Substitutions in an antibody Fv against a glyoxalase

The target is a glyoxalase from Pseudomonadota, or possibly one domain of it: MIGYITLGSDDPHGAAPFYDAVFGALGGTRSHTTETLAAWDFGPLRPQVMLTVPFEGAAASGNGSMVALMAPDPETVDRVHALALNQGAADEGAPGPRGPDFYAGYFRTPDGHKMNLFAVG

The starting Fv, numbered sequentially along each chain, is: VH: QVQLQQSGSEMARPGASVKLPCKASGDSNNFFSIHWVKQRHGHGPEWIGNIFFLFEYTNYAEKFKNKVTLTVDRSSRTVYMHLSRLTSEDSAVYYCTRYIGGELYFYWGQGTSLTVSS VL: DILMTQTPLSLPVSLGDQASISCRSSQNLLDADGNNLLEWYLQRPGQSPKLLIYKASDRASGVPDRFSGSGSGTDFTLKISRVEAEDLGIYYCFQVLRLPLTFGGGTKLEIK

Backbone model:
Amino acid sequence: MIGYITLGSDDPHGAAPFYDAVFGALGGTRSHTTETLAAWDFGPLRPQVMLTVPFEGAAASGNGSMVALMAPDPETVDRVHALALNQGAADEGAPGPRGPDFYAGYFRTPDGHKMNLFAVG
Amino acid sequence: QVQLQQSGSEMARPGASVKLPCKASGDSNNFFSIHWVKQRHGHGPEWIGNIFFLFEYTNYAEKFKNKVTLTVDRSSRTVYMHLSRLTSEDSAVYYCTRYIGGELYFYWGQGTSLTVSS
Amino acid sequence: DILMTQTPLSLPVSLGDQASISCRSSQNLLDADGNNLLEWYLQRPGQSPKLLIYKASDRASGVPDRFSGSGSGTDFTLKISRVEAEDLGIYYCFQVLRLPLTFGGGTKLEIK
């Protein structure tokens, strides 16, 4: 079971408002914040997501890495994808069907992390 | 290579229930859905519903939502279609299918022939 | 729901003829990446449906090149350049874009 995921950020405190908006729309709450770390909690037995300053070097996302954020329905995918773009994310693929029972939109966070929002139905 | 294994034939009486298996094998990917299709003799195919293996989320065609229940047994990698309150109109071939998302096509099981008679 | 309309319902042919089957959807079948999520199947008597074409125009493995699919959006065509005896049966189009998934009504390819 995945306990948590870390994403690199050069300024987790300054980046946190973006993730507050996006994760908040999906039921996440910010559980911890320091100068070097911000963390969001999604309820019991669900993985936490953390922004952290890297031990060495500048923050970077790994090529081919993506966090997939599950939404309850396509309407929420559309709404939260638009919210992410409004909050400074880059569009990486507009929301829409991508198979018979997979609906997804893709974005890149201001920190450079690729994510999607998806619904199964 | 992906495979879907179904039983060949099933028989049942009117009013009974039956549980049709669809075993997914040939890969270790758990992020997929199984779709079920009914085809009565002399009729075109019709979509029944789907279930996601990992999340156990289901969708049902309106016609089947009070007839069919889909479930997952993760330990055996088997999806089950439960049919209840059987009538002769439930006599059909039932296919399970799996959408291969990277390839964008459906892979089909061989079908289970269900006969409902007294 | 996306309605799928096939024409003709029956297509009598002689062996060696060219055959053409039409499928029209009530909604655009393009996914978010620009793929046409339409499949063509042949069902021979007493057999399971066999995939011929996916993504509107891509031949499935082992399908002869006399089968070709074309079209985009809402209008799709399956062509058989020279009909052989093994091609006889019922052809279905199948939209795989949106639940509930829906089939066309079928086209029976049969000898005159």

Nothing here is tested at the bench; all structures and effects on binding are computed.

The first step combines heavy F55N, heavy F106L and light L97M. Heavy Phe55 rests against target Met70, Phe118 and Val120, heavy Phe106 against target Pro100, and light Leu97 against target Pro97. Is this favourable or unfavourable for predicted binding? Unfavourable, so the start remains the working design. The variant cannot be placed reliably on the target. Losing two aromatic rings from nonpolar contacts may be the cost, though no substitution is tested alone.

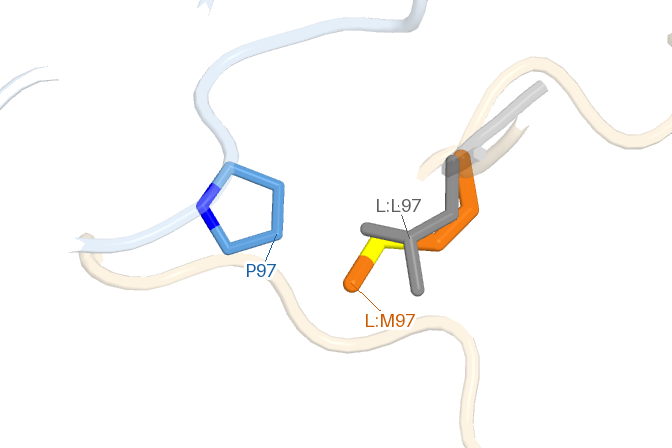
Light L97M beside target Pro97, with the old side chain gray, the new one orange and target residues blue. The close-ups each come from a single predicted structure, whose polar contacts are dashed; the description keeps to bonds found in a majority of the models.

Heavy F106A and light L37Y change the residues lying against target Pro100 and Gly99, respectively. Should this pair be avoided? Yes, predicted binding drops sharply, and it is discarded. No dependable binding geometry emerges. Alanine probably leaves a gap beside the proline, while tyrosine may crowd the target loop.

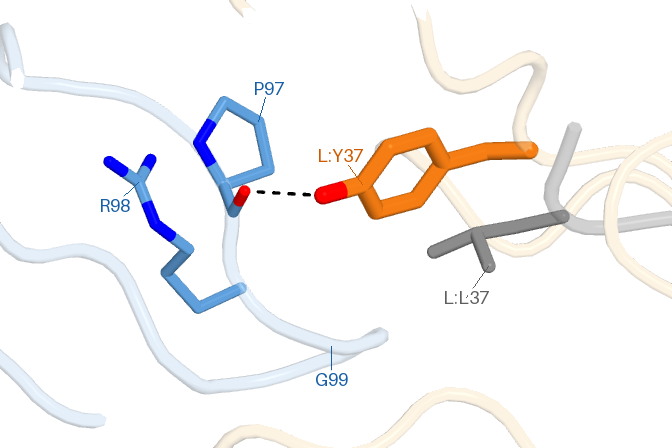
Light L37Y near target Pro97, Arg98 and Gly99.

Heavy Y99D replaces a ring covering target Gly99 and Pro100, and light L37V shortens the leucine beside target Gly99. What consequence does this have for binding? It is predicted to become much weaker, and the working design stays. The modelled complex is too uncertain to inspect, but aspartate would remove nonpolar surface and put negative charge near target Asp101.

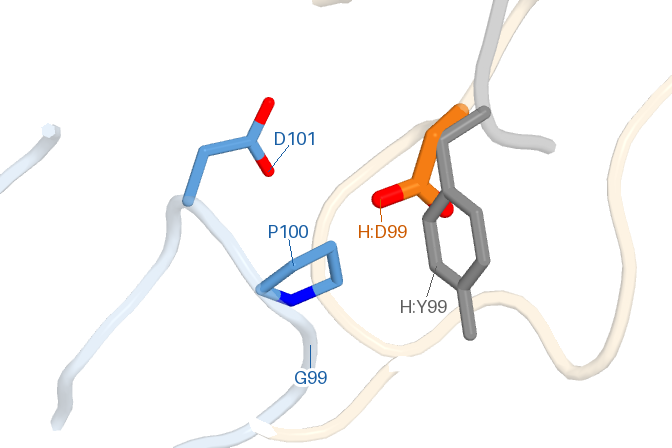
Heavy Y99D with target Gly99, Pro100 and Asp101.

Next come light V96T and L97S. Light Val96 only grazes target Gly99 and Pro100, while light Leu97 leans on target Pro97. On a budget reserved for improvements, does this variant qualify? It qualifies: predicted binding goes up, and it becomes the working design. Threonine keeps valine's glancing contacts, and serine merely brushes target Pro97, Gly99 and Pro100. These contacts do not explain the gain.

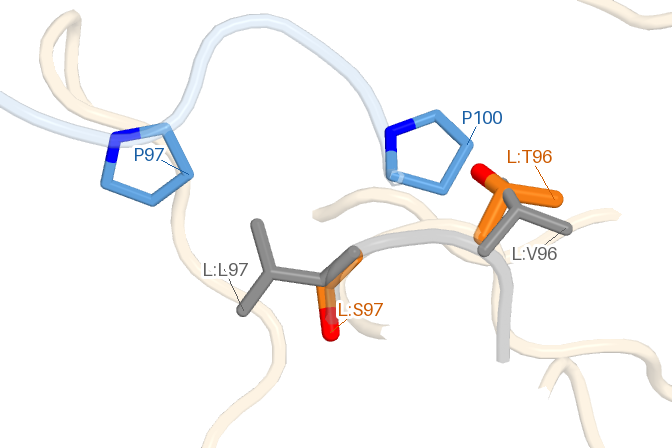
Light L97S and V96T near target Pro97 and Pro100.

Heavy Y99F removes the hydroxyl from the ring over target Gly99 and Pro100. Light T96A and S97N alter residues at the fringe of that stretch, the serine also skimming target Pro97. Is the Fv expected to hold on any differently? Not really, and the working design is retained. All three new residues keep their predecessors' contacts, suggesting that the ring at heavy 99 matters more than its hydroxyl.

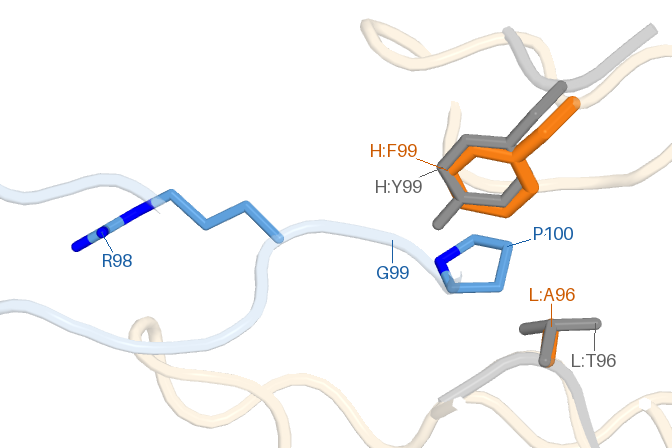
Heavy Y99F and light T96A with target Arg98, Gly99 and Pro100.

Heavy N59E changes a residue just within reach of target Gly121, and light L101F enlarges one that meets target Pro100. Is the predicted effect favourable or unfavourable? Strongly unfavourable, and both are dropped. The Fv finds no trustworthy position. Glutamate might repel the carboxylate ending the target chain as modelled, or phenylalanine might be too bulky beside the proline.

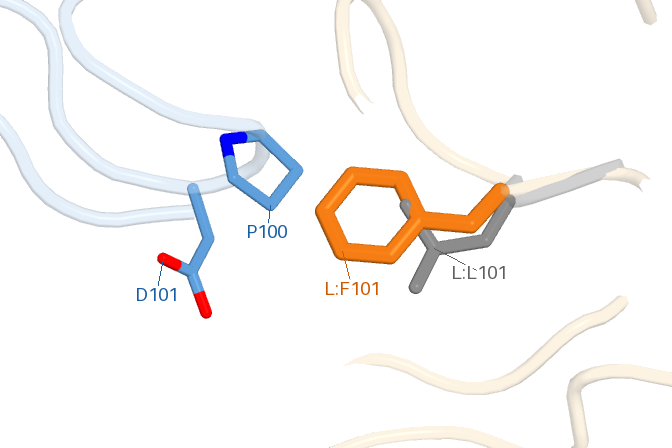
Light L101F, overlaid on the earlier design's pose, with target Pro100 and Asp101.

Three heavy substitutions arrive together: S33K, F52L and Y57R. Heavy Ser33 hydrogen-bonds to target Asp101, heavy Phe52 contacts target Asp101 and Val120, and heavy Tyr57 lies along target Val120 and Gly121. Should this set be avoided? Yes, computed binding falls steeply, and nothing is kept. The binding arrangement is unresolved. Lysine complements aspartate in charge, but may be too long for a spot where serine already reaches it; the other substitutions could also contribute.

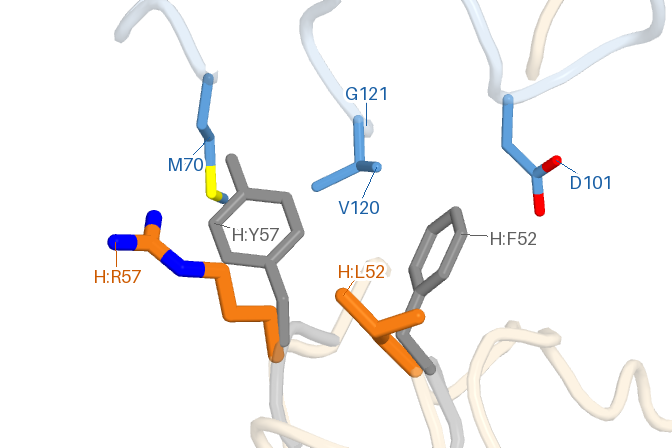
Heavy Y57R and F52L, overlaid on the earlier design's pose, with target Met70, Asp101, Val120 and Gly121.

Light A32G trims a residue that touches target Gly96 and Arg98 and shares a backbone hydrogen bond with target Pro97. Light T96S trims one that grazes target Gly99 and Pro100. What happens to predicted binding? It becomes much weaker, so the working design stands. No reliable complex is obtained. Since light 96 tolerates the small alanine in an earlier variant, suspicion falls on the glycine, which removes contact surface and may loosen its loop.

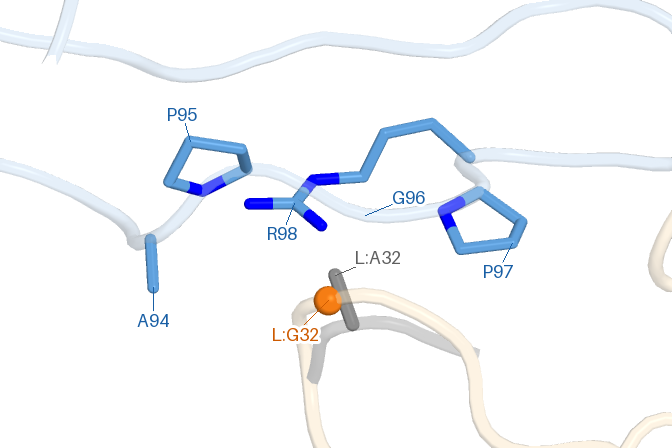
Light A32G beside target Ala94 through Arg98.

Heavy F52L removes the ring against target Asp101 and Val120, while light T96I adds bulk at the edge of target Gly99 and Pro100. If only predicted gains earn a place, does this pair qualify? It does not; binding is computed to fall a long way, and the pair is set aside. Placement on the target is again uncertain. Both variants carrying heavy Leu52 fare badly, hinting that a branched side chain fits less well than a flat ring, although neither isolates it.

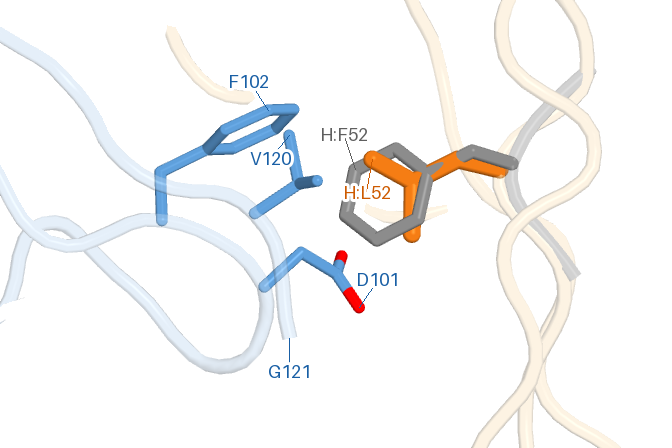
Heavy F52L with target Asp101, Phe102, Val120 and Gly121.

Heavy S33I replaces the serine hydrogen-bonded to target Asp101, and heavy F52E the ring touching target Asp101 and Val120. Does the modelled hold change? Yes, the Fv loses much of it, and neither substitution is adopted. There is no credible geometry to read, but isoleucine cannot supply that hydrogen bond, and glutamate would likely repel the aspartate.

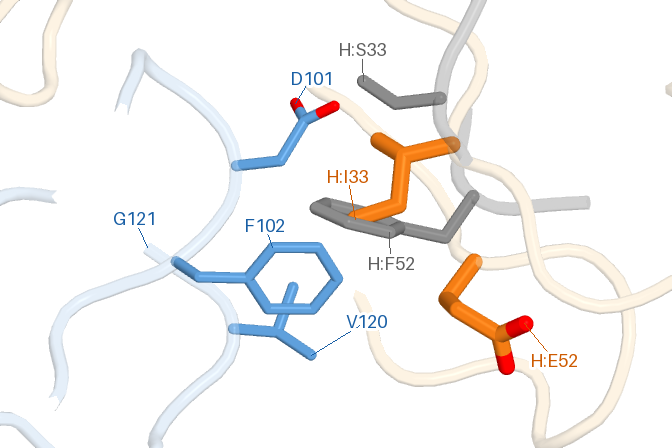
Heavy S33I and F52E with target Asp101, Phe102, Val120 and Gly121.

Now consider heavy F52H, heavy Y57K and light A32P. Heavy Phe52 meets target Asp101 and Val120, and heavy Tyr57 meets target Val120 and Gly121. Light Ala32 touches target Gly96 and Arg98 and bonds to the backbone of target Pro97. Is this favourable or unfavourable for predicted binding? Favourable, and all three enter the working design.

Histidine keeps a ring against target Val120, while lysine both touches that valine and hydrogen-bonds to its backbone. Proline, lacking an amide hydrogen, gives up the backbone bond but spans target Ala94, Gly96 and Arg98, and may stiffen its loop. Elsewhere, heavy Asn59 gains a hydrogen bond to the backbone of target Gly121, and heavy Ser33 and His35 settle against target Asp101 and Pro100, respectively. Heavy Asn50 loses its bond to target Asp101, and light Leu37 and Leu99 lose their contacts. The gain may reflect this wider reseating, and no single substitution can claim it.

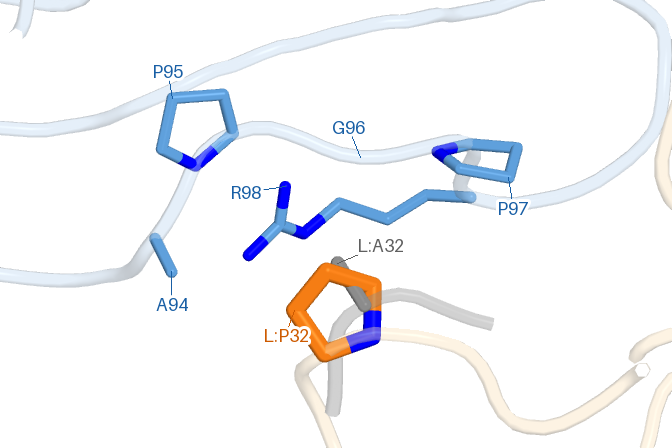
Light A32P beside target Ala94 through Arg98.

Heavy F31S and F55M replace rings touching target Phe102 and target Met70 and Val120, respectively. Light P32L replaces the proline along target Ala94, Gly96 and Arg98. Should this combination be avoided? Yes, predicted binding drops, and the working design is unchanged. Methionine preserves its position's contacts, but serine makes no lasting one. Leucine reaches target Gly96 and Ala104 and restores the backbone bond to target Pro97, and heavy Lys57 gains a bond to the backbone of target Pro72. These additions apparently cannot offset the missing aromatic contact and looser packing around target Pro100 and Asp101, involving heavy Ser33, heavy His35 and light Leu101.

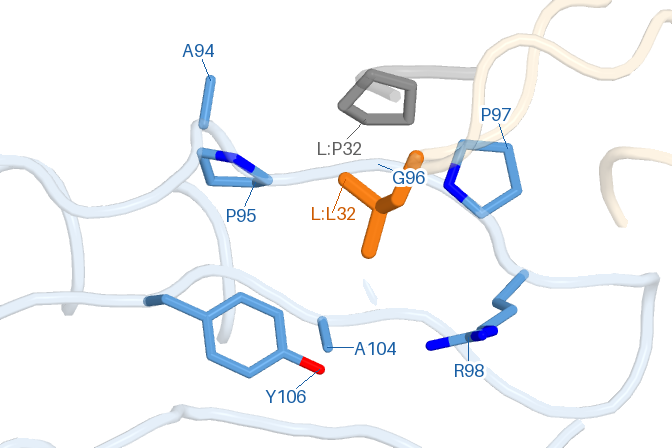
Light P32L with target Ala94 through Arg98, Ala104 and Tyr106.

Heavy G101Q adds a side chain where glycine has no stable contact, and light S97L returns leucine where serine skims target Pro97, Gly99 and Pro100. What is the consequence for binding? It is predicted to strengthen, and both are carried forward. Glutamine hydrogen-bonds to the backbone of target Arg98, and leucine again rests on target Pro97. Either could help, but an earlier gain accompanies the removal of this same leucine, so its own worth is unsettled.

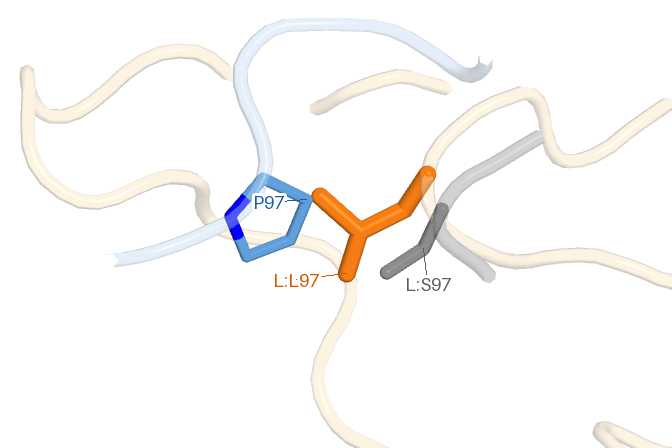
Light S97L beside target Pro97.

Heavy Y99A removes the ring over target Gly99 and Pro100, while heavy F106Y adds a hydroxyl to another ring against target Pro100. Does this merit a budget meant for improvements? No, predicted binding goes down, and the working design stays. The new tyrosine keeps the proline contact and hydrogen-bonds to target Asp101, as does heavy Asn50, and light Leu99 regains the proline. However, alanine makes no persistent contact, heavy His35 shifts its packing from the proline to the aspartate, and heavy Gln101 loses its backbone bond. The missing ring is the likely cost and may mask a benefit from the hydroxyl.

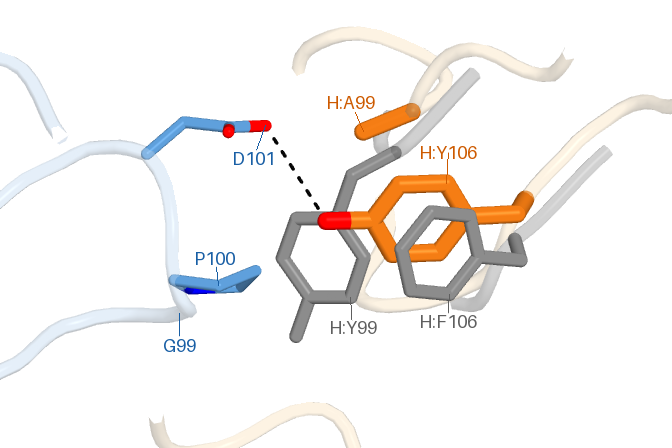
Heavy F106Y and Y99A with target Gly99, Pro100 and Asp101.

The best design overall carries heavy F52H, Y57K and G101Q with light A32P and V96T. It is predicted to bind far better than the start, with moderate confidence in the modelled interface.

Its sequence is: VH: QVQLQQSGSEMARPGASVKLPCKASGDSNNFFSIHWVKQRHGHGPEWIGNIHFLFEKTNYAEKFKNKVTLTVDRSSRTVYMHLSRLTSEDSAVYYCTRYIQGELYFYWGQGTSLTVSS VL: DILMTQTPLSLPVSLGDQASISCRSSQNLLDPDGNNLLEWYLQRPGQSPKLLIYKASDRASGVPDRFSGSGSGTDFTLKISRVEAEDLGIYYCFQTLRLPLTFGGGTKLEIK

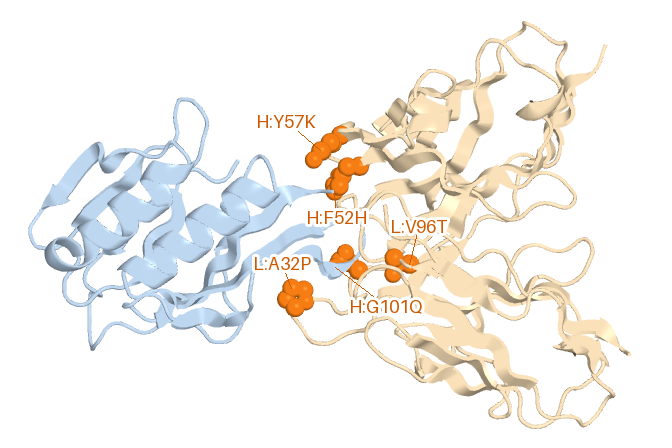
The final complex, with the target pale blue, the Fv pale orange and side chains that differ from the start as orange spheres.

For this target, the predictions favour a binder that wraps Gly96 through Asp101 and covers the neighbouring strands. Target Pro100 suits aromatic rings at heavy 99 and 106, supported by heavy His35 and light Leu101. Target Asp101 suits compact polar partners, heavy Ser33 and His35. Target Gly96 through Arg98 accommodates light Pro32, with light Leu97 and Arg98 against target Pro97 and light Asp33 forming a salt bridge to target Arg98. The nonpolar patch of target Met70, Phe102, Phe118 and Val120 is served by phenylalanines at heavy 31 and 55 and a ring at heavy 52. Hydrogen-bonding side chains at heavy 57, 59 and 101 engage the backbone of target Val120, Gly121 and Arg98, respectively.

Although every substitution is judged in combination, the predictions argue against stripping the rings around target Pro100, placing acids near target Asp101 or Gly121, enlarging heavy 33 or light 101, and putting glycine at light 32.